# Reshaping a nanobody against a plant histone deacetylase interacting domain

We started from a 114-residue nanobody set against a helical target, a histone deacetylase interacting domain-containing protein from Brassicaceae, possibly just one domain of it.

The target sequence: MDGEGSKPKANIDDAYAYLRTVKDKFHNDHDKYDKFLAIMNNFEARRIDKAHCIIEVRELFKGHQDLISGFNKFLPESLEISCGPT

The starting nanobody: QVQLVESGGGLVQAGGSLRLSCAASGSSLYFFPRGWYRQAPGKQRELVAAILLFGNIQYADSVKGRFTLSRDNAKNTVYLQMNSLKPEDTAVYYCNVFGYGSYWGQGTQVTVSS

Folding the sequences together gives this model.
């Protein structure tokens, strides 16, 4: 019934809430938050592709299933083909 | 300690186009959602467009199909291409880059005359 509202439809409010959650989770671990930012920057600068970015984020958030689950909300089911292969 | 410099605003006739730029300097804020917000006289500030995680872009319904958000990674700059401008697009446009706090530019005035 509500398949369209579950995954690639995350909006800006969801993104800010997620980033706030990550920042709050690593409140006393500034290095981990900085690593997350660096991974996203490497993706945006095309130094790593989407698949590599996902792997690095999942490794960084190992042990934090809530952060991994939240991150997946921004991944469409066909993320690796959402912008076409490059 | 991020600094944002908006530019590209001005006066334009309805149906016209403008391209706003937001250049970010300072530490490592290029990785967060980058948004443009606007505030018209007597109205609350509202989202116009934002780059989300993985580069997905969200637009306000009122600008979909007319505005395009893009990024130049080499210049640490985001752009808002505004086409088919309407008088109701008149506002001060603010760039926002989420970092270790909410950072806003000083704003650029866009005035669309009929």
């Amino acid at each position: 019934m509500d398949g369209e509202g579950s995954k690639p439809k995350a909006n800006i409010d969801d993104a800010y809430a997620y980033l706030r959650t990550v920042k709050d989770k690593f409140h006393n671990d500034h290095d981990k938050y900085d690593k997350f930012l660096a991974i996203m920057n490497n993706f945006e600068a095309r130094r790593i592709d989407k698949a590599h970015c996902i792997i690095e984020v999942r490794e960084l958030f190992k042990g934090h299933q809530d952060l991994i689950s939240g991150f997946n909300k921004f991944l469409p089911e066909s993320l690796e083909i959402s912008c076409g292969p490059t | 300690q991020v600094q944002l410099v908006e530019s590209g605003g001005g006066l334009v006739q309805a149906g016209g186009s403008l391209r706003l730029s937001c250049a970010a300097s300072g530490s490592s804020l290029y990785f967060f959602p980058r948004g443009w917000y606007r505030q018209a006289p007597g109205k609350q500030r509202e989202l116009v467009a934002a780059i989300l995680l993985f580069g997905n872009i969200q637009y306000a319904d009122s600008v979909k199909g007319r505005f395009t958000l893009s990024r130049d990674n080499a210049k640490n700059t985001v752009y808002l291409q505004m086409n088919s401008l309407k008088p109701e697009d008149t506002a001060v446009y603010y760039c926002n880059v989420f970092g270790y706090g909410s950072y806003w530019g000083q704003g650029t005035q866009v005035t669309v005359s009929s």

Every structure here was computed, and every effect was judged from a predicted interface, not measured. Residues are numbered sequentially along each chain, without an antibody numbering scheme.

At the outset, CDR2 laid Leu53 and Phe54 against a hydrophobic patch that included the target's Met40, Phe43 and Phe74, while Leu52 and Gln58 met the target around Ile12. CDR3 reached the target's Tyr16, Leu19 and Tyr33, and the nanobody's Arg34 and Arg71 formed salt bridges with target Glu44. This design served as the current lead until something outperformed it.

## Phe31→Trp

Phe31→Trp, in CDR1, was predicted to be harmless. The phenylalanine had only grazed the target's Asn41, and the larger tryptophan found no lasting partner. The starting design stayed in place.

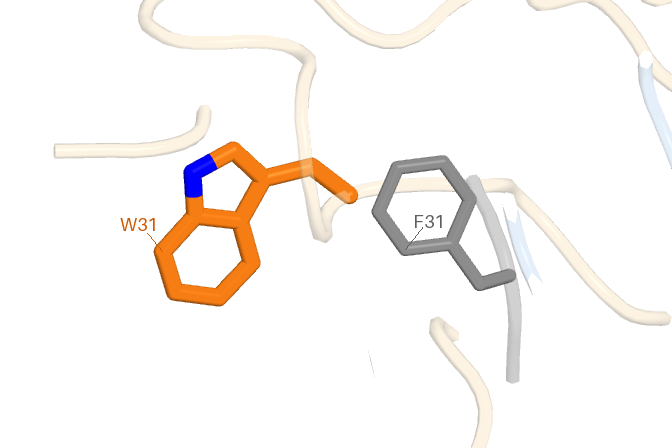
Phe31→Trp, with the old side chain in gray and the new in orange; target residues, blue in these close-ups, are too distant to appear here. Here and below, any dashes link polar atoms that lie close in one sampled model; the text goes by what most predictions agree on, which may be fewer bonds.

## Asn56→Met/Gln58→His

With Asn56→Met/Gln58→His in CDR2, the modelled interface neither improved nor deteriorated. Asn56 had brushed the target's Phe74, whereas methionine rested against both Phe74 and Ala10. Histidine, meanwhile, gave up the glutamine's contact with target Asn11 and its hydrogen bond to the Ile12 backbone. Gain and loss may have cancelled, and neither substitution was kept.

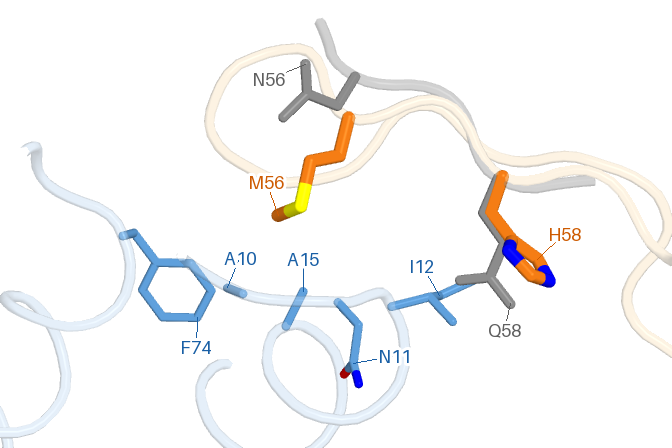
Asn56→Met/Gln58→His beside the target's Ala10, Asn11, Ile12 and Phe74.

## Phe54→His

Phe54→His was expected to hurt, and we set it aside. This CDR2 phenylalanine had nestled among the target's Phe43, Cys53, Ile54, Phe71, Phe74 and Leu75. The histidine design could not be placed reliably, so we can only infer that a polar ring suited those greasy surroundings poorly.

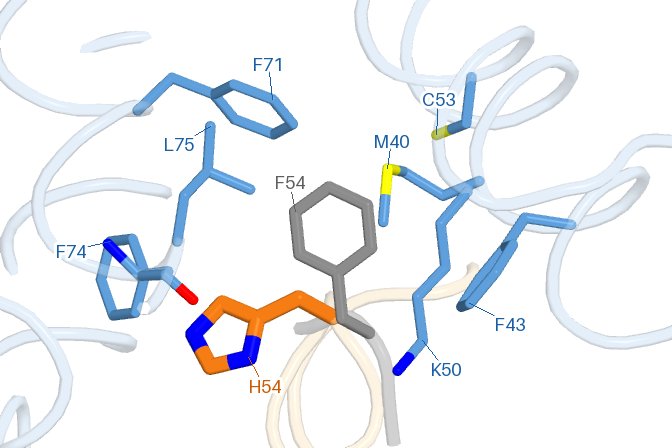
Phe54→His laid onto the earlier pose, among target residues including Phe43, Phe71, Phe74 and Leu75.

## Tyr30→Asn

The predicted effect of Tyr30→Asn, in CDR1, was neutral. Tyrosine had just skimmed the target's Asn41; asparagine touched target Leu37 and hydrogen-bonded to Asn41 through its own backbone. Those contacts brought no evident advantage, and tyrosine stayed.

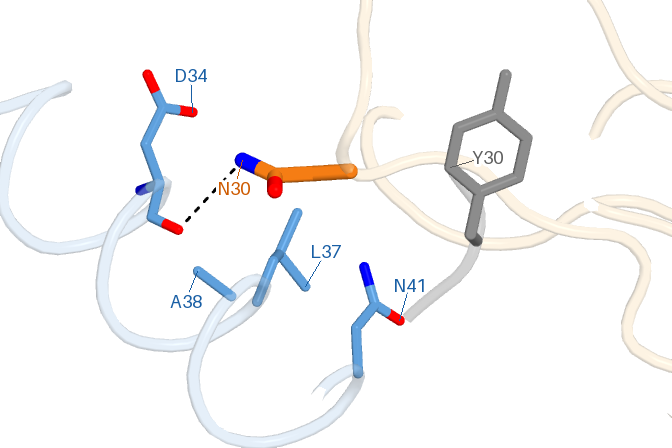
Tyr30→Asn near the target's Leu37 and Asn41.

## Phe32→Tyr

Phe32→Tyr, also in CDR1, left predicted binding about where it was. Phenylalanine had leaned on the target's Leu37, while tyrosine held no consistent contact, and the nanobody's Leu53 came away from target Tyr18. Apparently neither contact mattered much in this pose. The starting design remained the current lead.

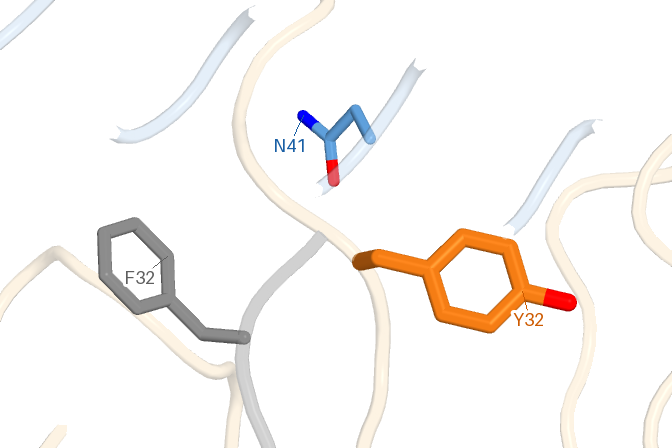
Phe32→Tyr with the target's Asn41.

## Phe54→Leu

Phe54→Leu was predicted to boost binding, and this design became the current lead. Leucine kept the target's Phe43, Phe71, Phe74 and Leu75, let go of Cys53 and Ile54, and added Met40. Its backbone hydrogen-bonded to target Lys50, and the nanobody's Asn56 gained a hydrogen bond to the Phe74 backbone. Taken with histidine, this suggested that the pocket needed a nonpolar occupant, and that a compact one let CDR2 settle more comfortably.

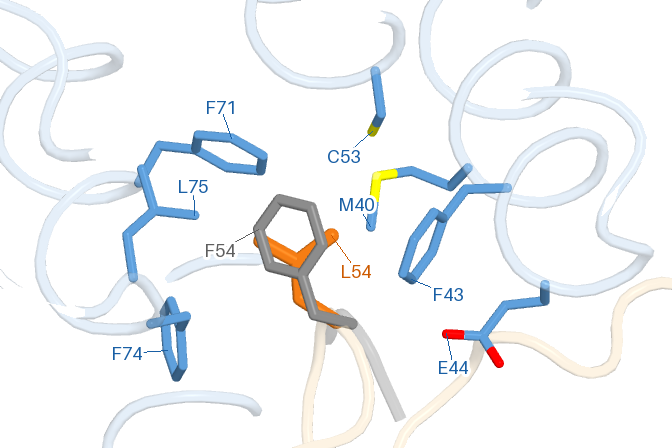
Phe54→Leu among the target's Met40, Phe43, Phe71, Phe74 and Leu75.

## Phe98→Tyr

In CDR3, Phe98→Tyr was expected neither to help nor to hurt. Both rings lay against the target's Tyr16 and Leu19, so the hydroxyl seemed merely tolerated. Elsewhere, a hydrogen bond appeared between framework Tyr37 and target Tyr16, while Leu54 lost its bond to target Lys50. Phenylalanine was retained.

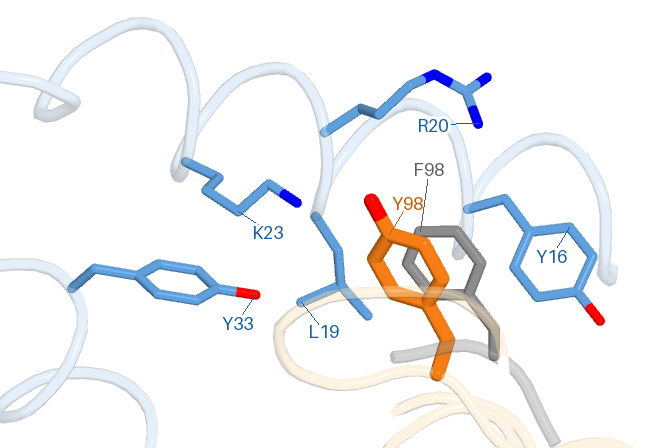
Phe98→Tyr beside the target's Tyr16, Leu19 and Lys23.

## Leu52→Lys

The modelled interface deteriorated with Leu52→Lys, which was dropped. Lysine touched the same target residues as this CDR2 leucine, Asn11 and Ile12, but the nanobody's Asn56 lost its hydrogen bond to target Phe74. A plausible reading is that a charge with no salt-bridge partner sat badly beside the nonpolar Ile12.

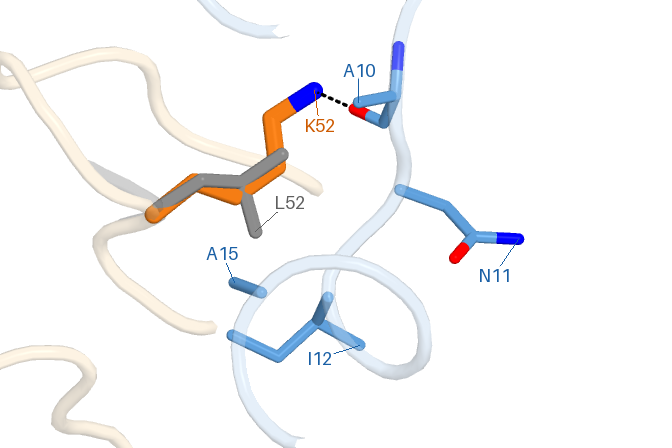
Leu52→Lys next to the target's Ala10, Asn11, Ile12 and Ala15.

## Phe32→Val

Phe32→Val was predicted to be harmful, so the current lead stood. By now the phenylalanine rested on the target's Leu19, whereas valine made only glancing contact with target Asn41. The CDR2 hydrogen bonds to the target's Lys50 and Phe74 disappeared too. Since tyrosine had been tolerated earlier, a large ring here may have helped support the pose.

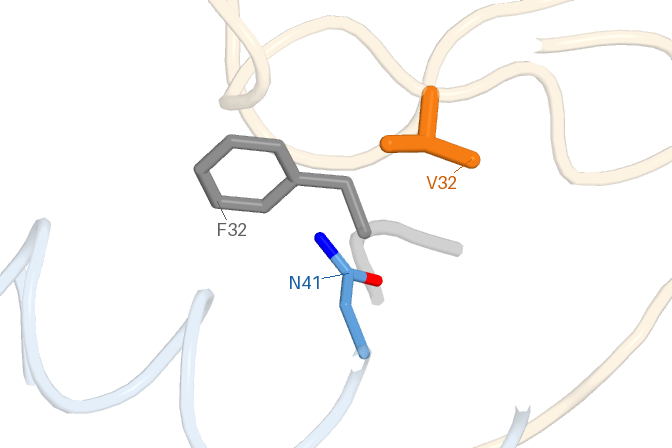
Phe32→Val with the target's Asn41.

## Gln58→Tyr

For Gln58→Tyr the predicted effect was strongly negative, and it was rejected. Glutamine had touched the target's Asn11 and hydrogen-bonded to the Ile12 backbone; with tyrosine, no dependable binding arrangement emerged. The histidine design had lacked that bond without an overall penalty, so the bulk of tyrosine was perhaps the greater problem.

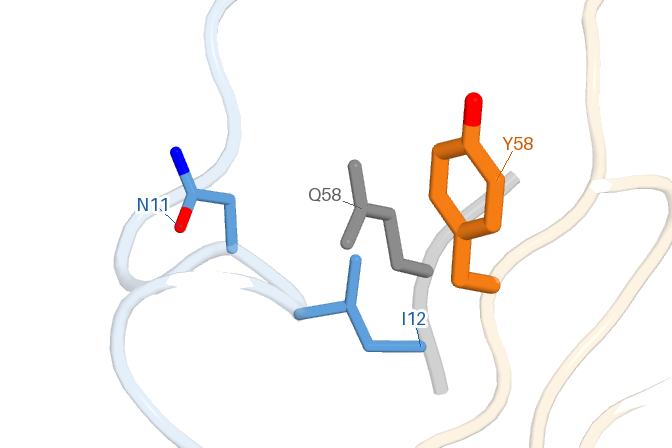
Gln58→Tyr by the target's Asn11 and Ile12.

## Gly55→Asp/Gly99→Gln

Gly55→Asp/Gly99→Gln improved the modelled interface, and both substitutions entered the current lead. In CDR2, Gly55 had hardly reached the target's Phe43 and Glu44. Aspartate lay against Phe43 and formed a salt bridge with target Arg46, despite the like charge of Glu44 nearby. In CDR3, neither Gly99 nor Gln99 held a stable contact. Elsewhere, framework Tyr37 hydrogen-bonded to target Tyr16, and Leu54 lost its bond to target Lys50. The salt bridge was an appealing explanation, but this design could not separate the two substitutions.

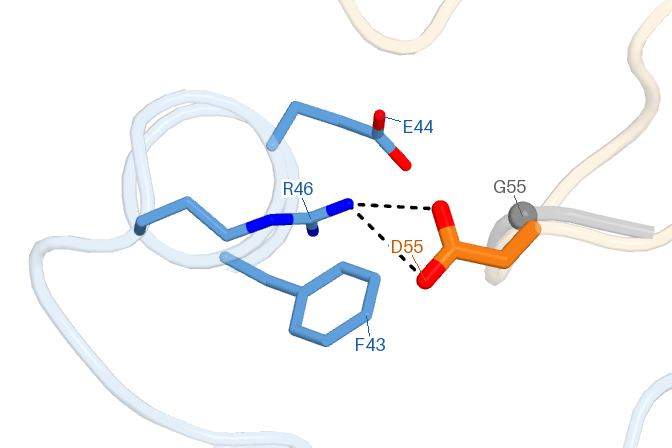
Gly55→Asp with the target's Phe43, Glu44 and Arg46.

## Leu53→Phe

Leu53→Phe made little difference to predicted binding. The CDR2 leucine had contacted the target's Leu19, Met40 and Phe74; phenylalanine kept these and extended to Ala15 and Tyr18. The nanobody's Asp55 also paired with target Lys50, while Pro33 left target Tyr16. There seemed to be room for a larger hydrophobic group but no reward for it, and leucine stayed.

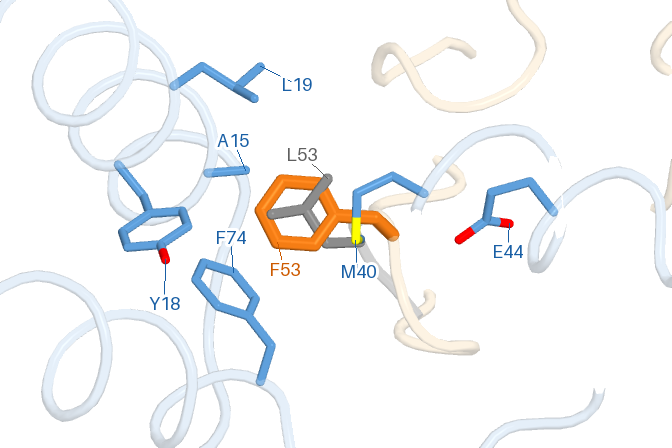
Leu53→Phe among the target's Ala15, Tyr18, Leu19, Met40 and Phe74.

## Leu29→Trp

Back in CDR1, Leu29→Trp was predicted to be harmless, though no better. Tryptophan preserved the leucine's contact with target Asn41 and added Leu37, and Leu54 recovered its backbone bond to target Lys50. Extra coverage on this side again seemed to count for little, so the current lead was unchanged.

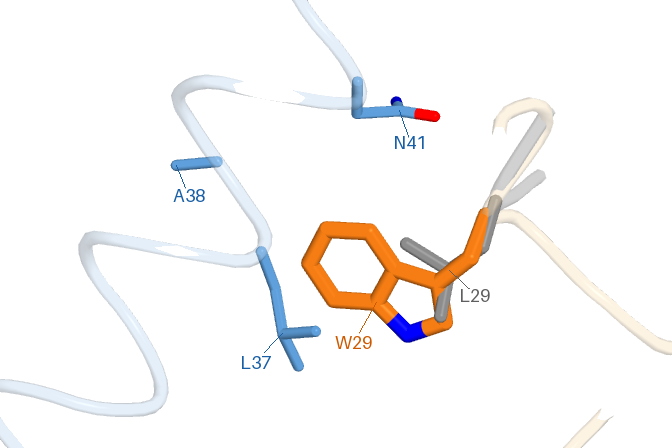
Leu29→Trp against the target's Leu37, Ala38 and Asn41.

## Asp55→Leu

Asp55→Leu was predicted to diminish binding, and aspartate was kept. Leucine lay against the target's Phe43 and Glu44 and removed the clash of like charges, but it forfeited the salt bridge to target Arg46. With Gln99 held constant, this supported the idea that the charge pair was worth more than nonpolar contact here.

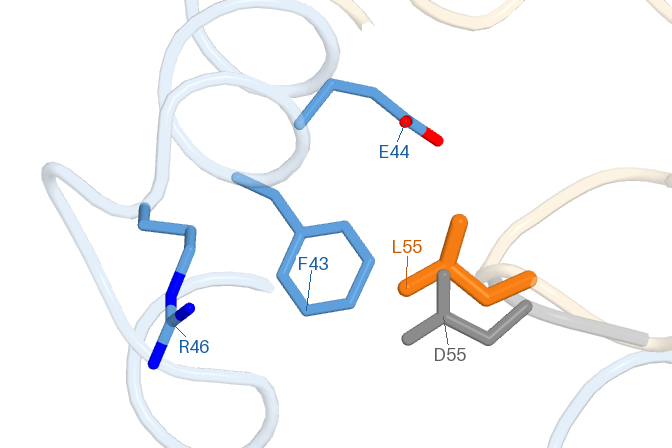
Asp55→Leu beside the target's Phe43, Glu44 and Arg46.

## Leu53→Asp/Tyr100→Arg

With Leu53→Asp/Tyr100→Arg the modelled interface deteriorated sharply, and neither went forward. Aspartate lost the target's Leu19 and Met40, keeping only Phe74, and neighbouring Leu54 slipped off target Phe71. In CDR3, Tyr100 had rested on the target's Lys23 and Tyr33, hydrogen-bonding to the latter; arginine instead made a backbone hydrogen bond to Lys23 and a salt bridge with target Asp34. A charge in the hydrophobic patch was the likelier culprit, although losing the tyrosine may also have contributed.

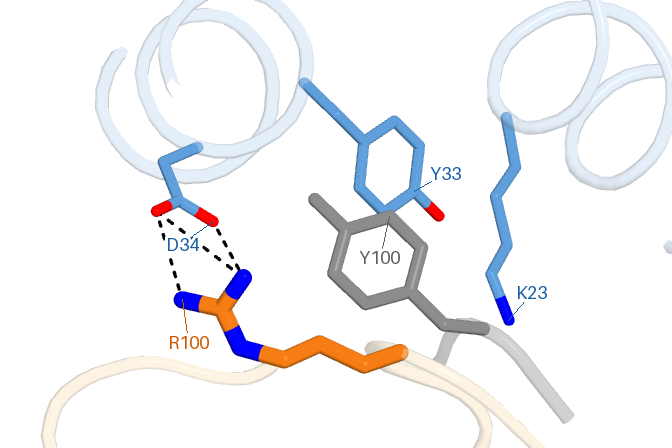
Tyr100→Arg near the target's Lys23, Tyr33 and Asp34.

## Pro33→Ile

Pro33→Ile, in CDR1, was expected to help, and it joined the current lead. Proline had touched the target's Tyr16 and Leu19; isoleucine kept both and reached Ile12 and Ala15. Next door, Phe32 picked up the target's Tyr33, Phe36 and Leu37, while the nanobody's Leu29 and Tyr30 lost contacts around target Asn41 and Ala45. Removing the proline's constraint may have let the loop trade peripheral contacts for a closer hydrophobic fit.

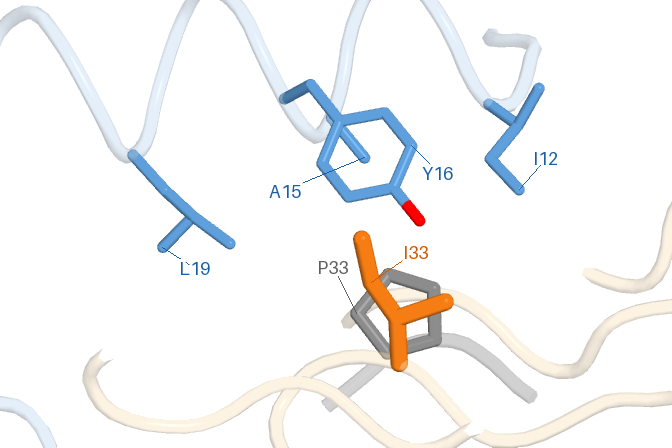
Pro33→Ile against the target's Ile12, Ala15, Tyr16 and Leu19.

## Gln58→Asp

The predicted effect of Gln58→Asp was positive, making this design the current lead. Aspartate retained the contact with target Asn11 and the hydrogen bond to the Ile12 backbone, while giving up nonpolar contact with Ile12. The contacts alone did not explain the gain. A short carboxylate can accept a backbone hydrogen bond well, and its small size fitted the suspicion that tyrosine had been too bulky.

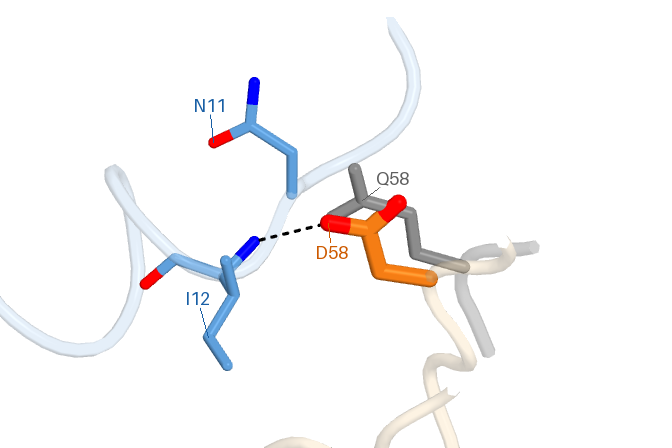
Gln58→Asp at the target's Asn11 and Ile12.

## Leu53→Ser

Leu53→Ser was expected to hurt badly, and leucine was kept. It had been lodged among the target's Leu19, Phe36, Met40 and Phe74, whereas serine scarcely reached Met40. New contacts from the nanobody's Tyr30 and Asn96 did not compensate. Together with the tolerated phenylalanine and the poor showing of the aspartate-containing design, this pointed to a need for hydrophobic bulk.

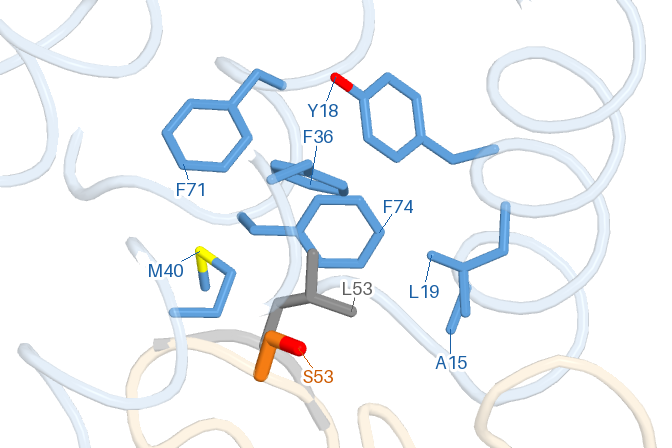
Leu53→Ser among target residues including Leu19, Phe36, Met40 and Phe74.

## What this target asked of a binder

The best design overall carried Pro33→Ile/Phe54→Leu/Gly55→Asp/Gln58→Asp/Gly99→Gln. Its interface was modelled with confidence, and it was predicted to bind far better than the start.

The final sequence: QVQLVESGGGLVQAGGSLRLSCAASGSSLYFFIRGWYRQAPGKQRELVAAILLLDNIDYADSVKGRFTLSRDNAKNTVYLQMNSLKPEDTAVYYCNVFQYGSYWGQGTQVTVSS

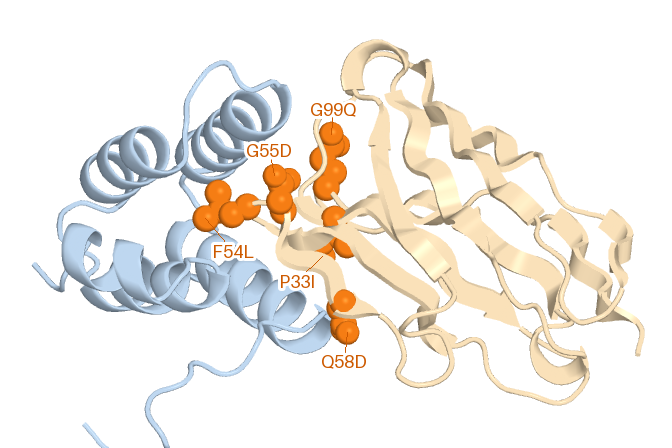
The whole final complex, with the target in pale blue, the nanobody in pale orange and the side chains that differ from the start as orange spheres.

Above all, the predictions favored filling the target's hydrophobic surface, from Ala15, Tyr16 and Leu19 across to Met40, Phe43 and Phe74. On the nanobody, that meant a large ring at position 32, isoleucine at 33, leucine or phenylalanine at 53, and leucine at 54, flanked by a nonpolar residue at 52.

Around that core, they favored short acidic side chains: Asp55 facing the target's Arg46, and Asp58 meeting the backbone of target Ile12. The nanobody's Arg34 and Arg71 paired with target Glu44, though neither was varied. In CDR3, either phenylalanine or tyrosine served at 98, while the separate contributions of Gln99 and Tyr100 remained unresolved.

The substitutions tried at nanobody positions 29 to 31 offered little. What the predictions argued against was polar or charged side chains at 52 to 54, shrinking 32 to valine, trading the acid at 55 for leucine, and placing a ring as bulky as tyrosine at 58.